# A nanobody against a YcgL domain, replacement by replacement

An isoleucine on a helix, with an aspartate and an arginine close by in the chain, marks this site on the YcgL domain-containing protein GP2143_07219 from Gammaproteobacteria. The binder was a nanobody (VHH) of 113 residues.

Target sequence: MKRICTIYRSPKREGMYLYVDKAEDLSRVPAPLLQTFGKPEHAMVLVLSPDRELARVDVIRVLAEVEEKGFFLQMPPRQDGYNRDLHEKNSKISLR

Starting nanobody: QVQLQESGGGLVQPGGSLRLSCAASGTDFRLNSMGWYRQAPGKERELVASISSSGLALYAESVEGRFTISRDNVKNTLYLQMNSLKPEDTAMYYCRDYVEKSWGQGTQVTVSS

A model of the two together, with the target as the first chain:
Amino acid sequence: MKRICTIYRSPKREGMYLYVDKAEDLSRVPAPLLQTFGKPEHAMVLVLSPDRELARVDVIRVLAEVEEKGFFLQMPPRQDGYNRDLHEKNSKISLR
Amino acid sequence: QVQLQESGGGLVQPGGSLRLSCAASGTDFRLNSMGWYRQAPGKERELVASISSSGLALYAESVEGRFTISRDNVKNTLYLQMNSLKPEDTAMYYCRDYVEKSWGQGTQVTVSS
Repeated sequence: MKRICTIYRSPKREGMYLYVDKAEDLSRVPAPLLQTFGKPEHAMVLVLSPDRELARVDVIRVLAEVEEKGFFLQMPPRQDGYNRDLHEKNSKISLR
Repeated sequence: QVQLQESGGGLVQPGGSLRLSCAASGTDFRLNSMGWYRQAPGKERELVASISSSGLALYAESVEGRFTISRDNVKNTLYLQMNSLKPEDTAMYYCRDYVEKSWGQGTQVTVSS
């Protein structure tokens, strides 16, 4: 269950990252998402597995979404002024 | 203080079925991705299946199509439905909470004729 992922950063939204399968790259990313994200800036390539830890994102969710949809969009940290670190560690809380 | 308690293991004939349960406490189960691992004697612990907090599942190739991972967020319980069991599925099965980085104590599954 290992996957090689390319991670892009957004030039328009600081702290926003886009994870894709390295081989498929951006091919399954919706065009409206790329318009909001901006021109993807290459940040890194990672080998992700269920046992790999990432600081601010649930790797299981990343792997499952990349497999199903072809991408995972990591949203920037929210600027709510309180408990920011808790919200950043728990990226799966509160989908609106 | 997270506690994970597996149950449902046992002895079963090839082709049979078992359902494993993992009861979780001391954590907000609804927010945590969970997994099942197994370890056969003399081998490394290996991933069997994982499920995200939103219910998306990942399977090891060796069990895909035979095993189904699921979760009940009301009862804080993780499940593994194991069908078409084979002797090579014989192992101690462990529950994993990826957020709390915790393991259960395991439940033994033995598939033998």

Every structure and every effect on binding reported here came from computation, not experiment. Residues are numbered sequentially along each chain, not by an antibody scheme.

At the start, the target's isoleucine, Ile60, lay against the binder's Ser33 in CDR1, Ser50 in CDR2 and Tyr98 in CDR3. The binder's framework residues Tyr37 and Leu47 also reached the target. Each variant was made from the running best, initially this starting design.

## L31M + S33R + S52L + L58W

In the binder's CDR1, Leu31 had no lasting contact, while Ser33 hydrogen-bonded to the target's Asp58. In CDR2, Ser52 touched the target's Arg61, and Leu58 its Met1, Leu63, Ala64 and Glu67. According to the structural model, replacing all four decreased binding. The variant could not be placed reliably. Three larger side chains may have crowded the interface, but none could be singled out.

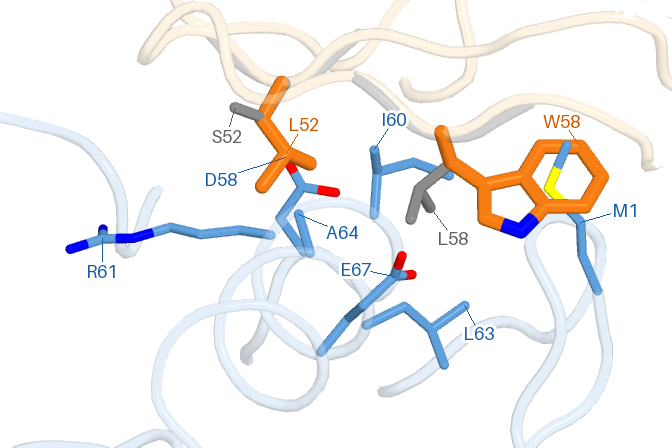
L58W and S52L laid onto the earlier pose near the target's Met1, Arg61 and Leu63, with old side chains gray, new ones orange and target residues blue. The close-ups each come from a single predicted structure, whose polar contacts are dashed; the description keeps to bonds found in a majority of the models.

## S33D

This variant changed only the binder's Ser33, the neighbor of the target's Asp58 and Ile60. With S33D, the binder ended up with worse predicted binding and no dependable pose. A hydroxyl can donate a hydrogen bond to aspartate, whereas a second carboxylate repels it, a likely cost if nothing compensates.

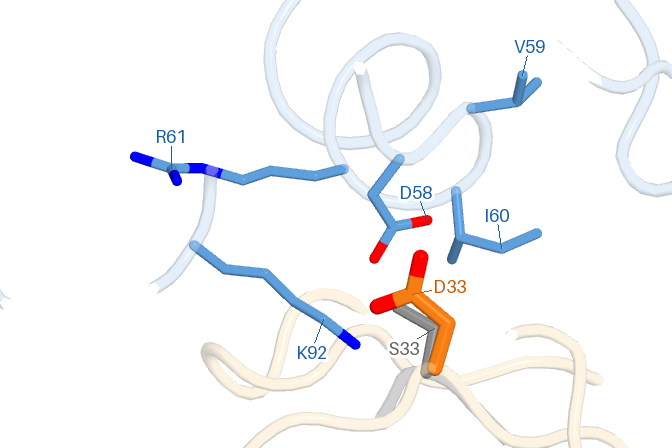
S33D laid onto the earlier pose beside the target's Asp58, Ile60 and Arg61.

## L58K

The binder's Leu58 rested on the target's Met1, Leu63, Ala64 and Glu67. The L58K variant was compared with the running best, and its predicted binding was judged worse. Its position on the target was uncertain. Although Glu67 offered an opposite charge, this patch is mostly nonpolar and probably made burying a lysine costly.

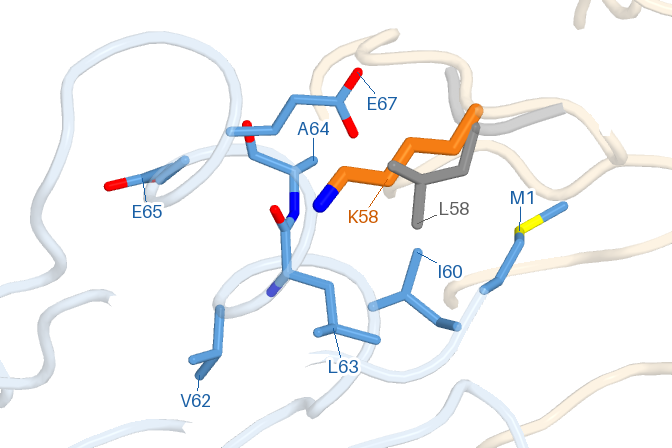
L58K laid onto the earlier pose near the target's Met1, Leu63, Ala64 and Glu67.

## R30S + L31E + L58F + Y98R

The binder's Arg30 and Leu31 had no stable partners, Leu58 covered the patch around the target's Leu63, and Tyr98 touched the target's Pro50 and Ile60. This variant was predicted to bind more strongly than the running best and took its place.

The pose shifted. Phe58 settled against the target's Met1, Pro50, Ile60 and Leu63, a hydrophobic surface suited to an aromatic ring. Arg98 stayed on Ile60, formed a salt bridge with the target's Glu53, and hydrogen-bonded to the backbone of its Pro50 and Arg52. Glu31 grazed the target's Arg61, and Ser30 remained free.

The binder's Tyr37 also switched its hydrogen bond from the target's Asp51 to Glu53, and the binder's Ser54 gained one to the target's Glu68. No single replacement could claim the gain.

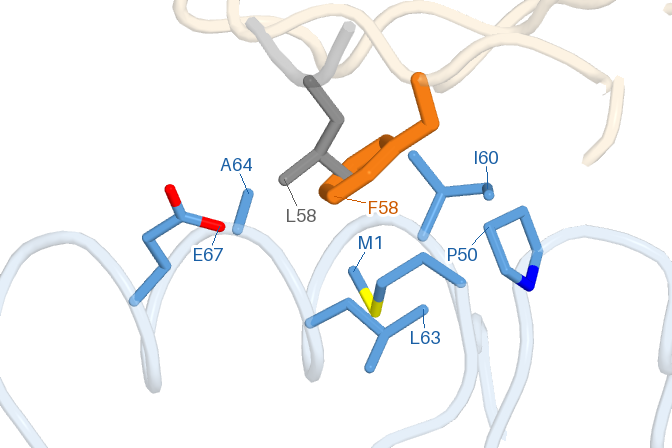
L58F among the target's Met1, Pro50, Ile60 and Leu63.

## E31L + L56Y

The binder's Glu31 only brushed the target's Arg61, while Leu56 in CDR2 lay on the target's Ala64 and Glu67. After E31L + L56Y, the binder was expected to hold on far more loosely than the running best. No trustworthy pose emerged. Losing a charge near Arg61 and pressing a ring against the helix were both plausible costs.

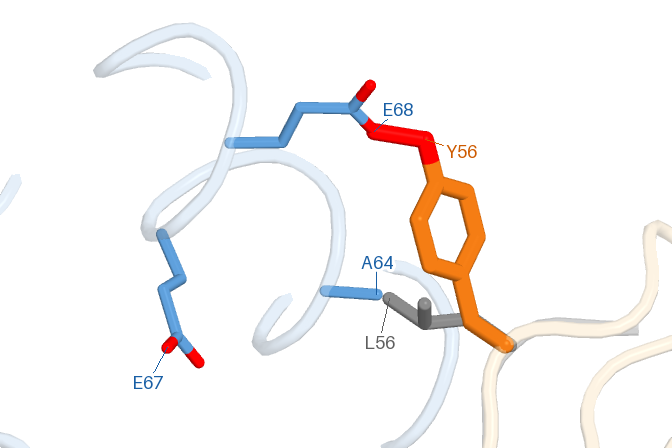
L56Y beside the target's Ala64, Glu67 and Glu68.

## S54N + F58S

The binder's Ser54 hydrogen-bonded to the target's Glu68, and Phe58 covered the hydrophobic patch. What S54N + F58S did to predicted binding was weaken it greatly. The model could not settle on a placement. Serine is too small and polar to stand in for a phenyl ring, though the asparagine may have contributed too.

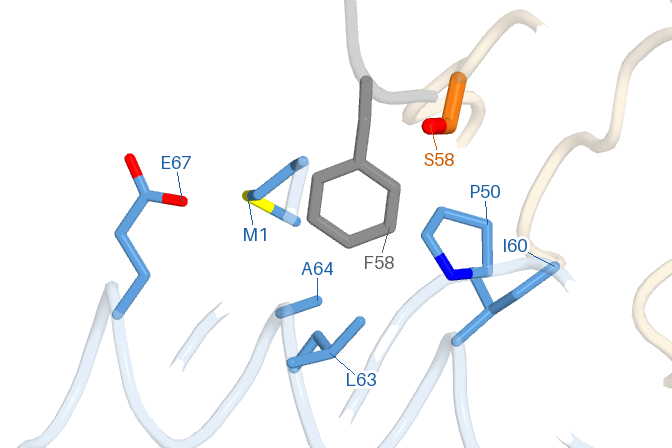
F58S facing the target's Met1, Pro50, Ile60 and Leu63.

## L56Y

Here the binder's Leu56, against the target's Ala64 and Glu67, was replaced alone. According to the model, L56Y decreased binding, leaving the pose unresolved. The rigid ring may have fitted poorly against the helix. The loss was smaller than with E31L included, suggesting that the binder's Glu31 mattered despite its faint contact.

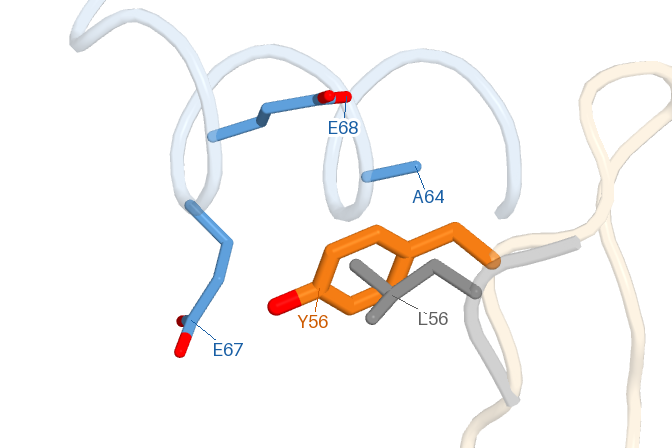
L56Y near the target's Ala64, Glu67 and Glu68.

## S33D + S53H

The binder's Ser33 still bonded to the target's Asp58, while Ser53 in CDR2 had no regular partner. With this pair of replacements, the binder ended up with predicted binding about as good as before, and the running best was retained.

Asp33 sat near the like charge of Asp58 but formed a salt bridge with the target's Arg61, to which His53 hydrogen-bonded. The binder's Arg98 gained a salt bridge to Asp58, while its Tyr37 and Lys101 lost their bonds to the target's Glu53. Gains apparently offset losses. The histidine or the shifted pose could explain why aspartate was tolerated this time.

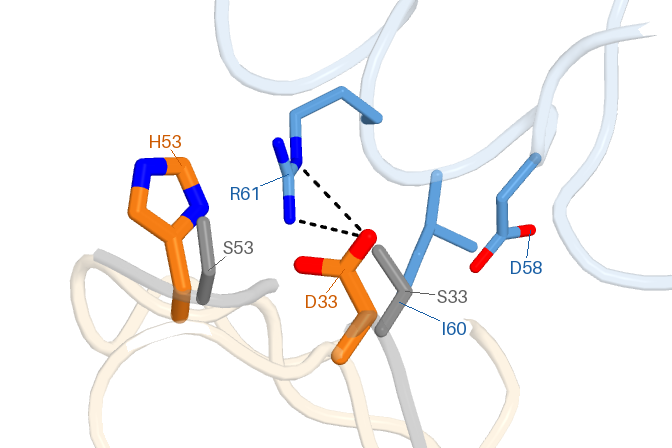
S33D and S53H beside the target's Asp58, Ile60 and Arg61.

## S30R + E31L + L56Y + F58S

The binder's Ser30 was free, Glu31 skimmed the target's Arg61, Leu56 touched its Ala64 and Glu67, and Phe58 lay on its hydrophobic patch. Against the running best, this variant's computed binding was judged far worse. It had no reliable pose. Three of its replacements had already appeared in weaker variants, and restoring Arg30 did not rescue them.

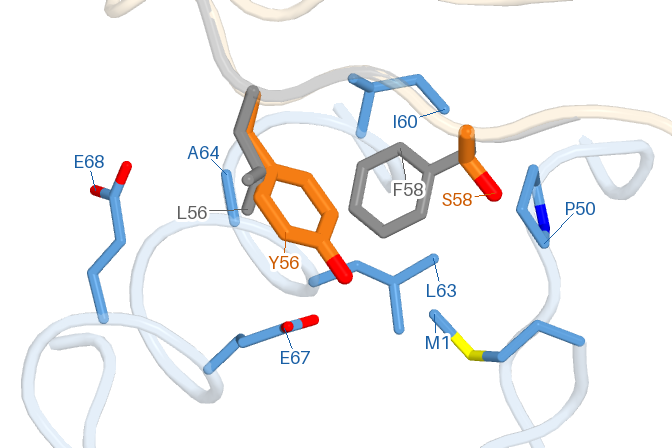
F58S and L56Y laid onto the earlier pose near the target's Ile60, Leu63, Ala64 and Glu67.

## E31P + S50N + I51F + S54T

The binder's Ser50 sat against the target's Ile60, which Ile51 only grazed. Glu31 and Ser54 reached the target's Arg61 and Glu68, respectively. The variant was predicted to bind far less strongly than the running best, and could not be positioned with confidence. Proline may have distorted CDR1, or added bulk may have displaced CDR2.

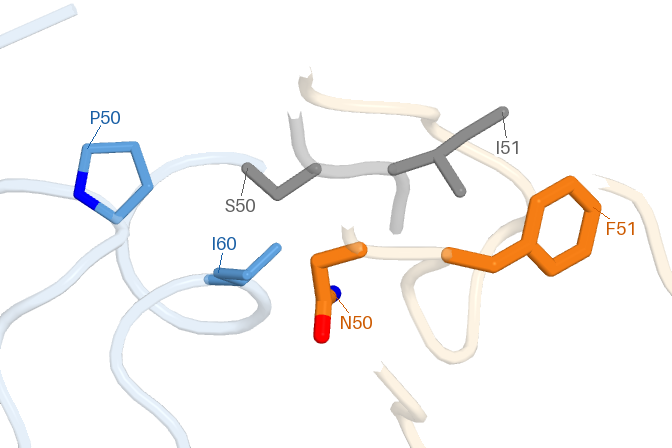
S50N and I51F near the target's Pro50 and Ile60.

## S50Y

The binder's small Ser50 lay directly on the target's Ile60. After S50Y, the modelled hold on the target was far looser than that of the running best. No convincing pose was found. There was probably no room for a ring, a reading that also fits the variant carrying asparagine here.

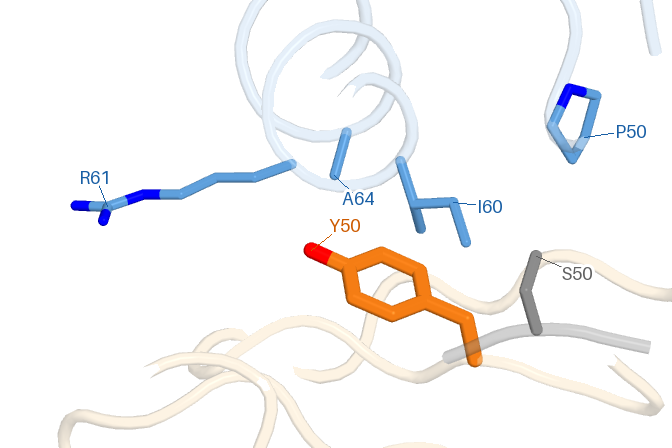
S50Y near the target's Pro50, Ile60, Arg61 and Ala64.

## E31D + S54V + F58Q + E100K

The binder's Glu31, Ser54 and Phe58 met the target's Arg61, Glu68 and hydrophobic patch, respectively, while Glu100 in CDR3 made no lasting contact. Together, these replacements greatly weakened predicted binding and left the placement uncertain. Glutamine put a polar group on the nonpolar patch and valine removed a hydroxyl, but their shares could not be separated from the others.

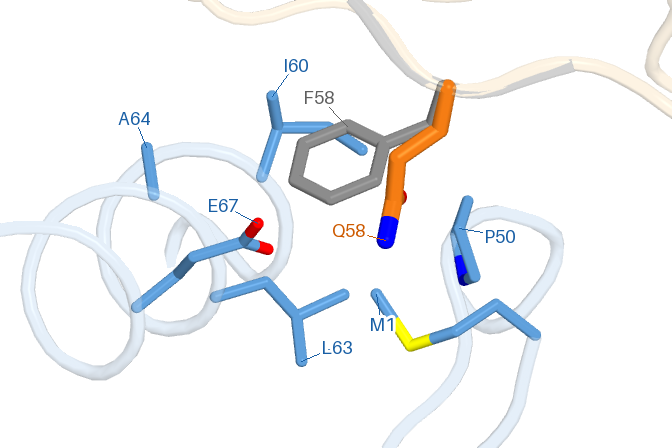
F58Q laid onto the earlier pose by the target's Met1, Pro50, Ile60 and Leu63.

## R98F + E100W

The binder's Arg98 touched the target's Ile60 and bonded to its Glu53 and nearby backbone, while Glu100 had no partner. According to the model, R98F + E100W increased binding, and this became the running best.

Phe98 lay against the target's Glu53, Val59 and Ile60, whereas Trp100 found no stable contact. The backbone of the binder's Ser33 gained a hydrogen bond to the target's Asp58, and the binder's Lys101 lost its salt bridge to Glu53. Nonpolar packing may have been worth more than arginine's polar bonds, which must compete with water.

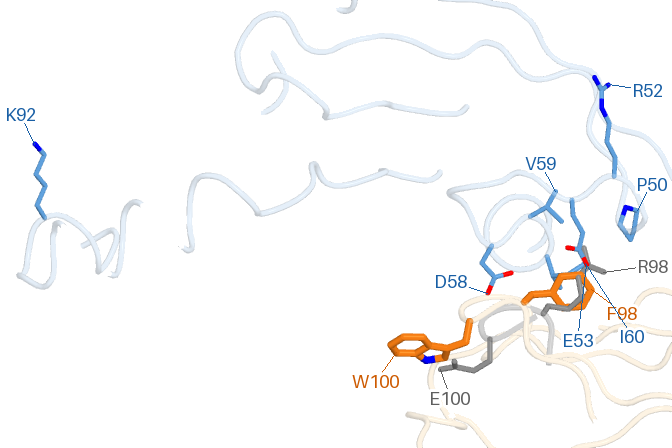
R98F and E100W, with the target's Glu53, Val59 and Ile60.

## N32Y

The binder's Asn32 in CDR1 made glancing contact with the target's Asp58. With N32Y, the binder ended up binding worse in the prediction. Tyr32 made no persistent contact, and so small a change in contacts did not clearly explain the loss.

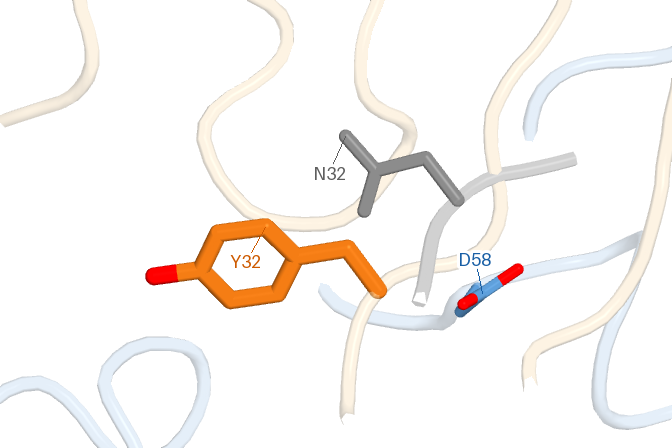
N32Y near the target's Asp58.

## W100E

The binder's Trp100 had no lasting contact with the target. The W100E variant was compared with the running best, and its predicted binding was judged better, so it was carried forward.

Glu100 had no partner either, but the salt bridge between the binder's Lys101 and the target's Glu53 returned, perhaps through an adjustment of CDR3. Since this undid E100W, the earlier gain could now be credited to R98F.

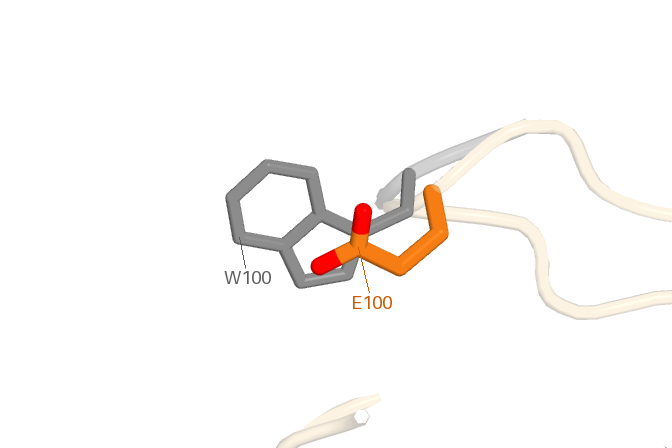
W100E, with no target residue close enough to be drawn.

## S54A

The binder's Ser54 hydrogen-bonded to the target's Glu68. The S54A variant was predicted to bind less strongly than the running best. Ala54 made no regular contact, so losing the hydroxyl was the likely cause. Earlier variants with asparagine, threonine or valine here had also fallen behind, though always with other replacements.

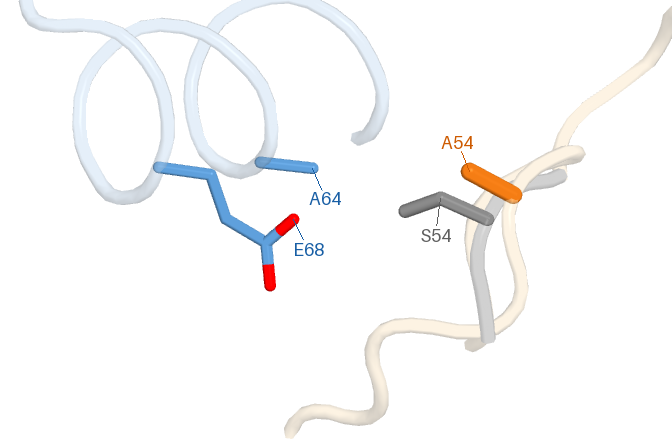
S54A near the target's Ala64 and Glu68.

## L56R

The binder's Leu56 rested on the target's Ala64 and Glu67. After L56R, the binder was expected to hold on more tightly, and it became the running best.

Arg56 kept the contact with Ala64 and added a salt bridge to Glu67. Unlike tyrosine, arginine offers a flexible stem and a positive tip, which likely suited this acidic stretch of helix. The binder's Ser54 lost its bond to the target's Glu68, evidently an affordable trade.

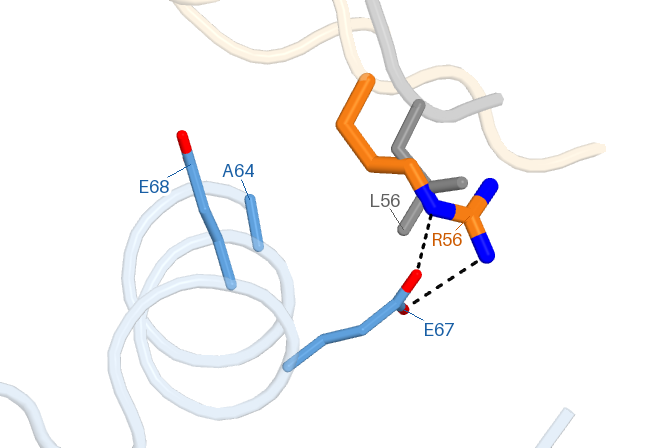
L56R beside the target's Ala64, Glu67 and Glu68.

## R96V

The binder's Arg96 in CDR3 formed a salt bridge with the target's Glu53. What R96V did to predicted binding was weaken it greatly. Val96 had no stable contact, and the binder adopted a different pose, suggesting that the salt bridge had helped fix its orientation.

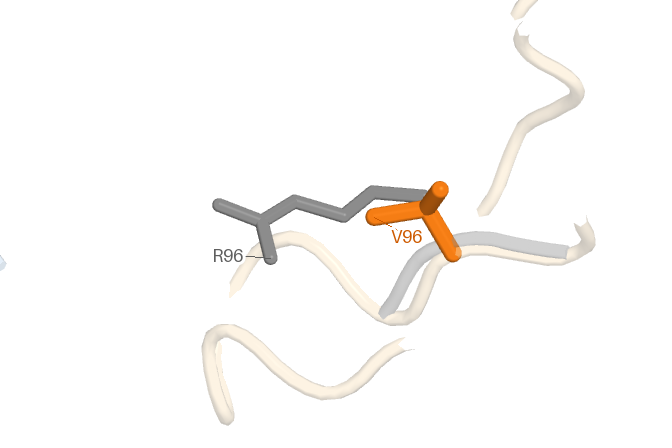
R96V, with the old binder laid onto the new pose and no target residue close enough to be drawn.

## What the target wants from a binder

The best design carried R30S + L31E + L56R + L58F + Y98F. Its predicted binding was far better than at the start, and its interface was modelled with confidence.

Final nanobody: QVQLQESGGGLVQPGGSLRLSCAASGTDFSENSMGWYRQAPGKERELVASISSSGRAFYAESVEGRFTISRDNVKNTLYLQMNSLKPEDTAMYYCRDFVEKSWGQGTQVTVSS

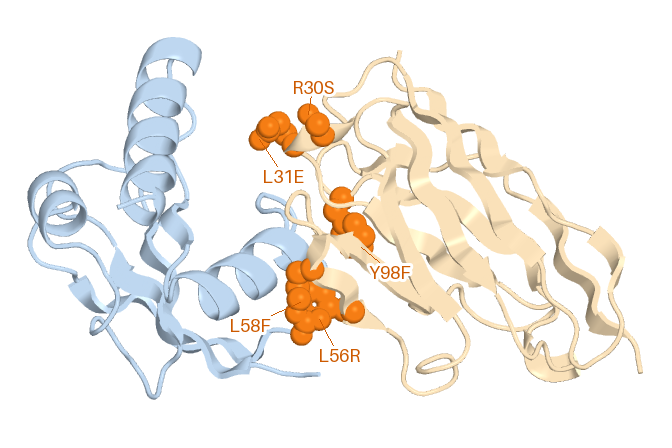
The final complex, with the target pale blue, the binder pale orange and side chains that differ from the start as orange spheres.

The predictions favored a hydrophobic center around the target's Ile60. Phenylalanine at binder position 98 outperformed arginine there. Another at binder position 58 also covered the target's Met1, Pro50 and Leu63, although its benefit was never isolated. Small serines suited binder positions 50 and 33, the latter hydrogen-bonding to the target's Asp58.

Around that center, the predictions favored partners for the target's acids: the binder's Arg96, Lys101 and Tyr37 for Glu53, and its Arg56 for Glu67. They disfavored charged or polar side chains at binder position 58, bulk at 50, an uncompensated negative charge at 33, alanine at 54, large rings at 32, 56 and 100, and removal of the arginine at 96.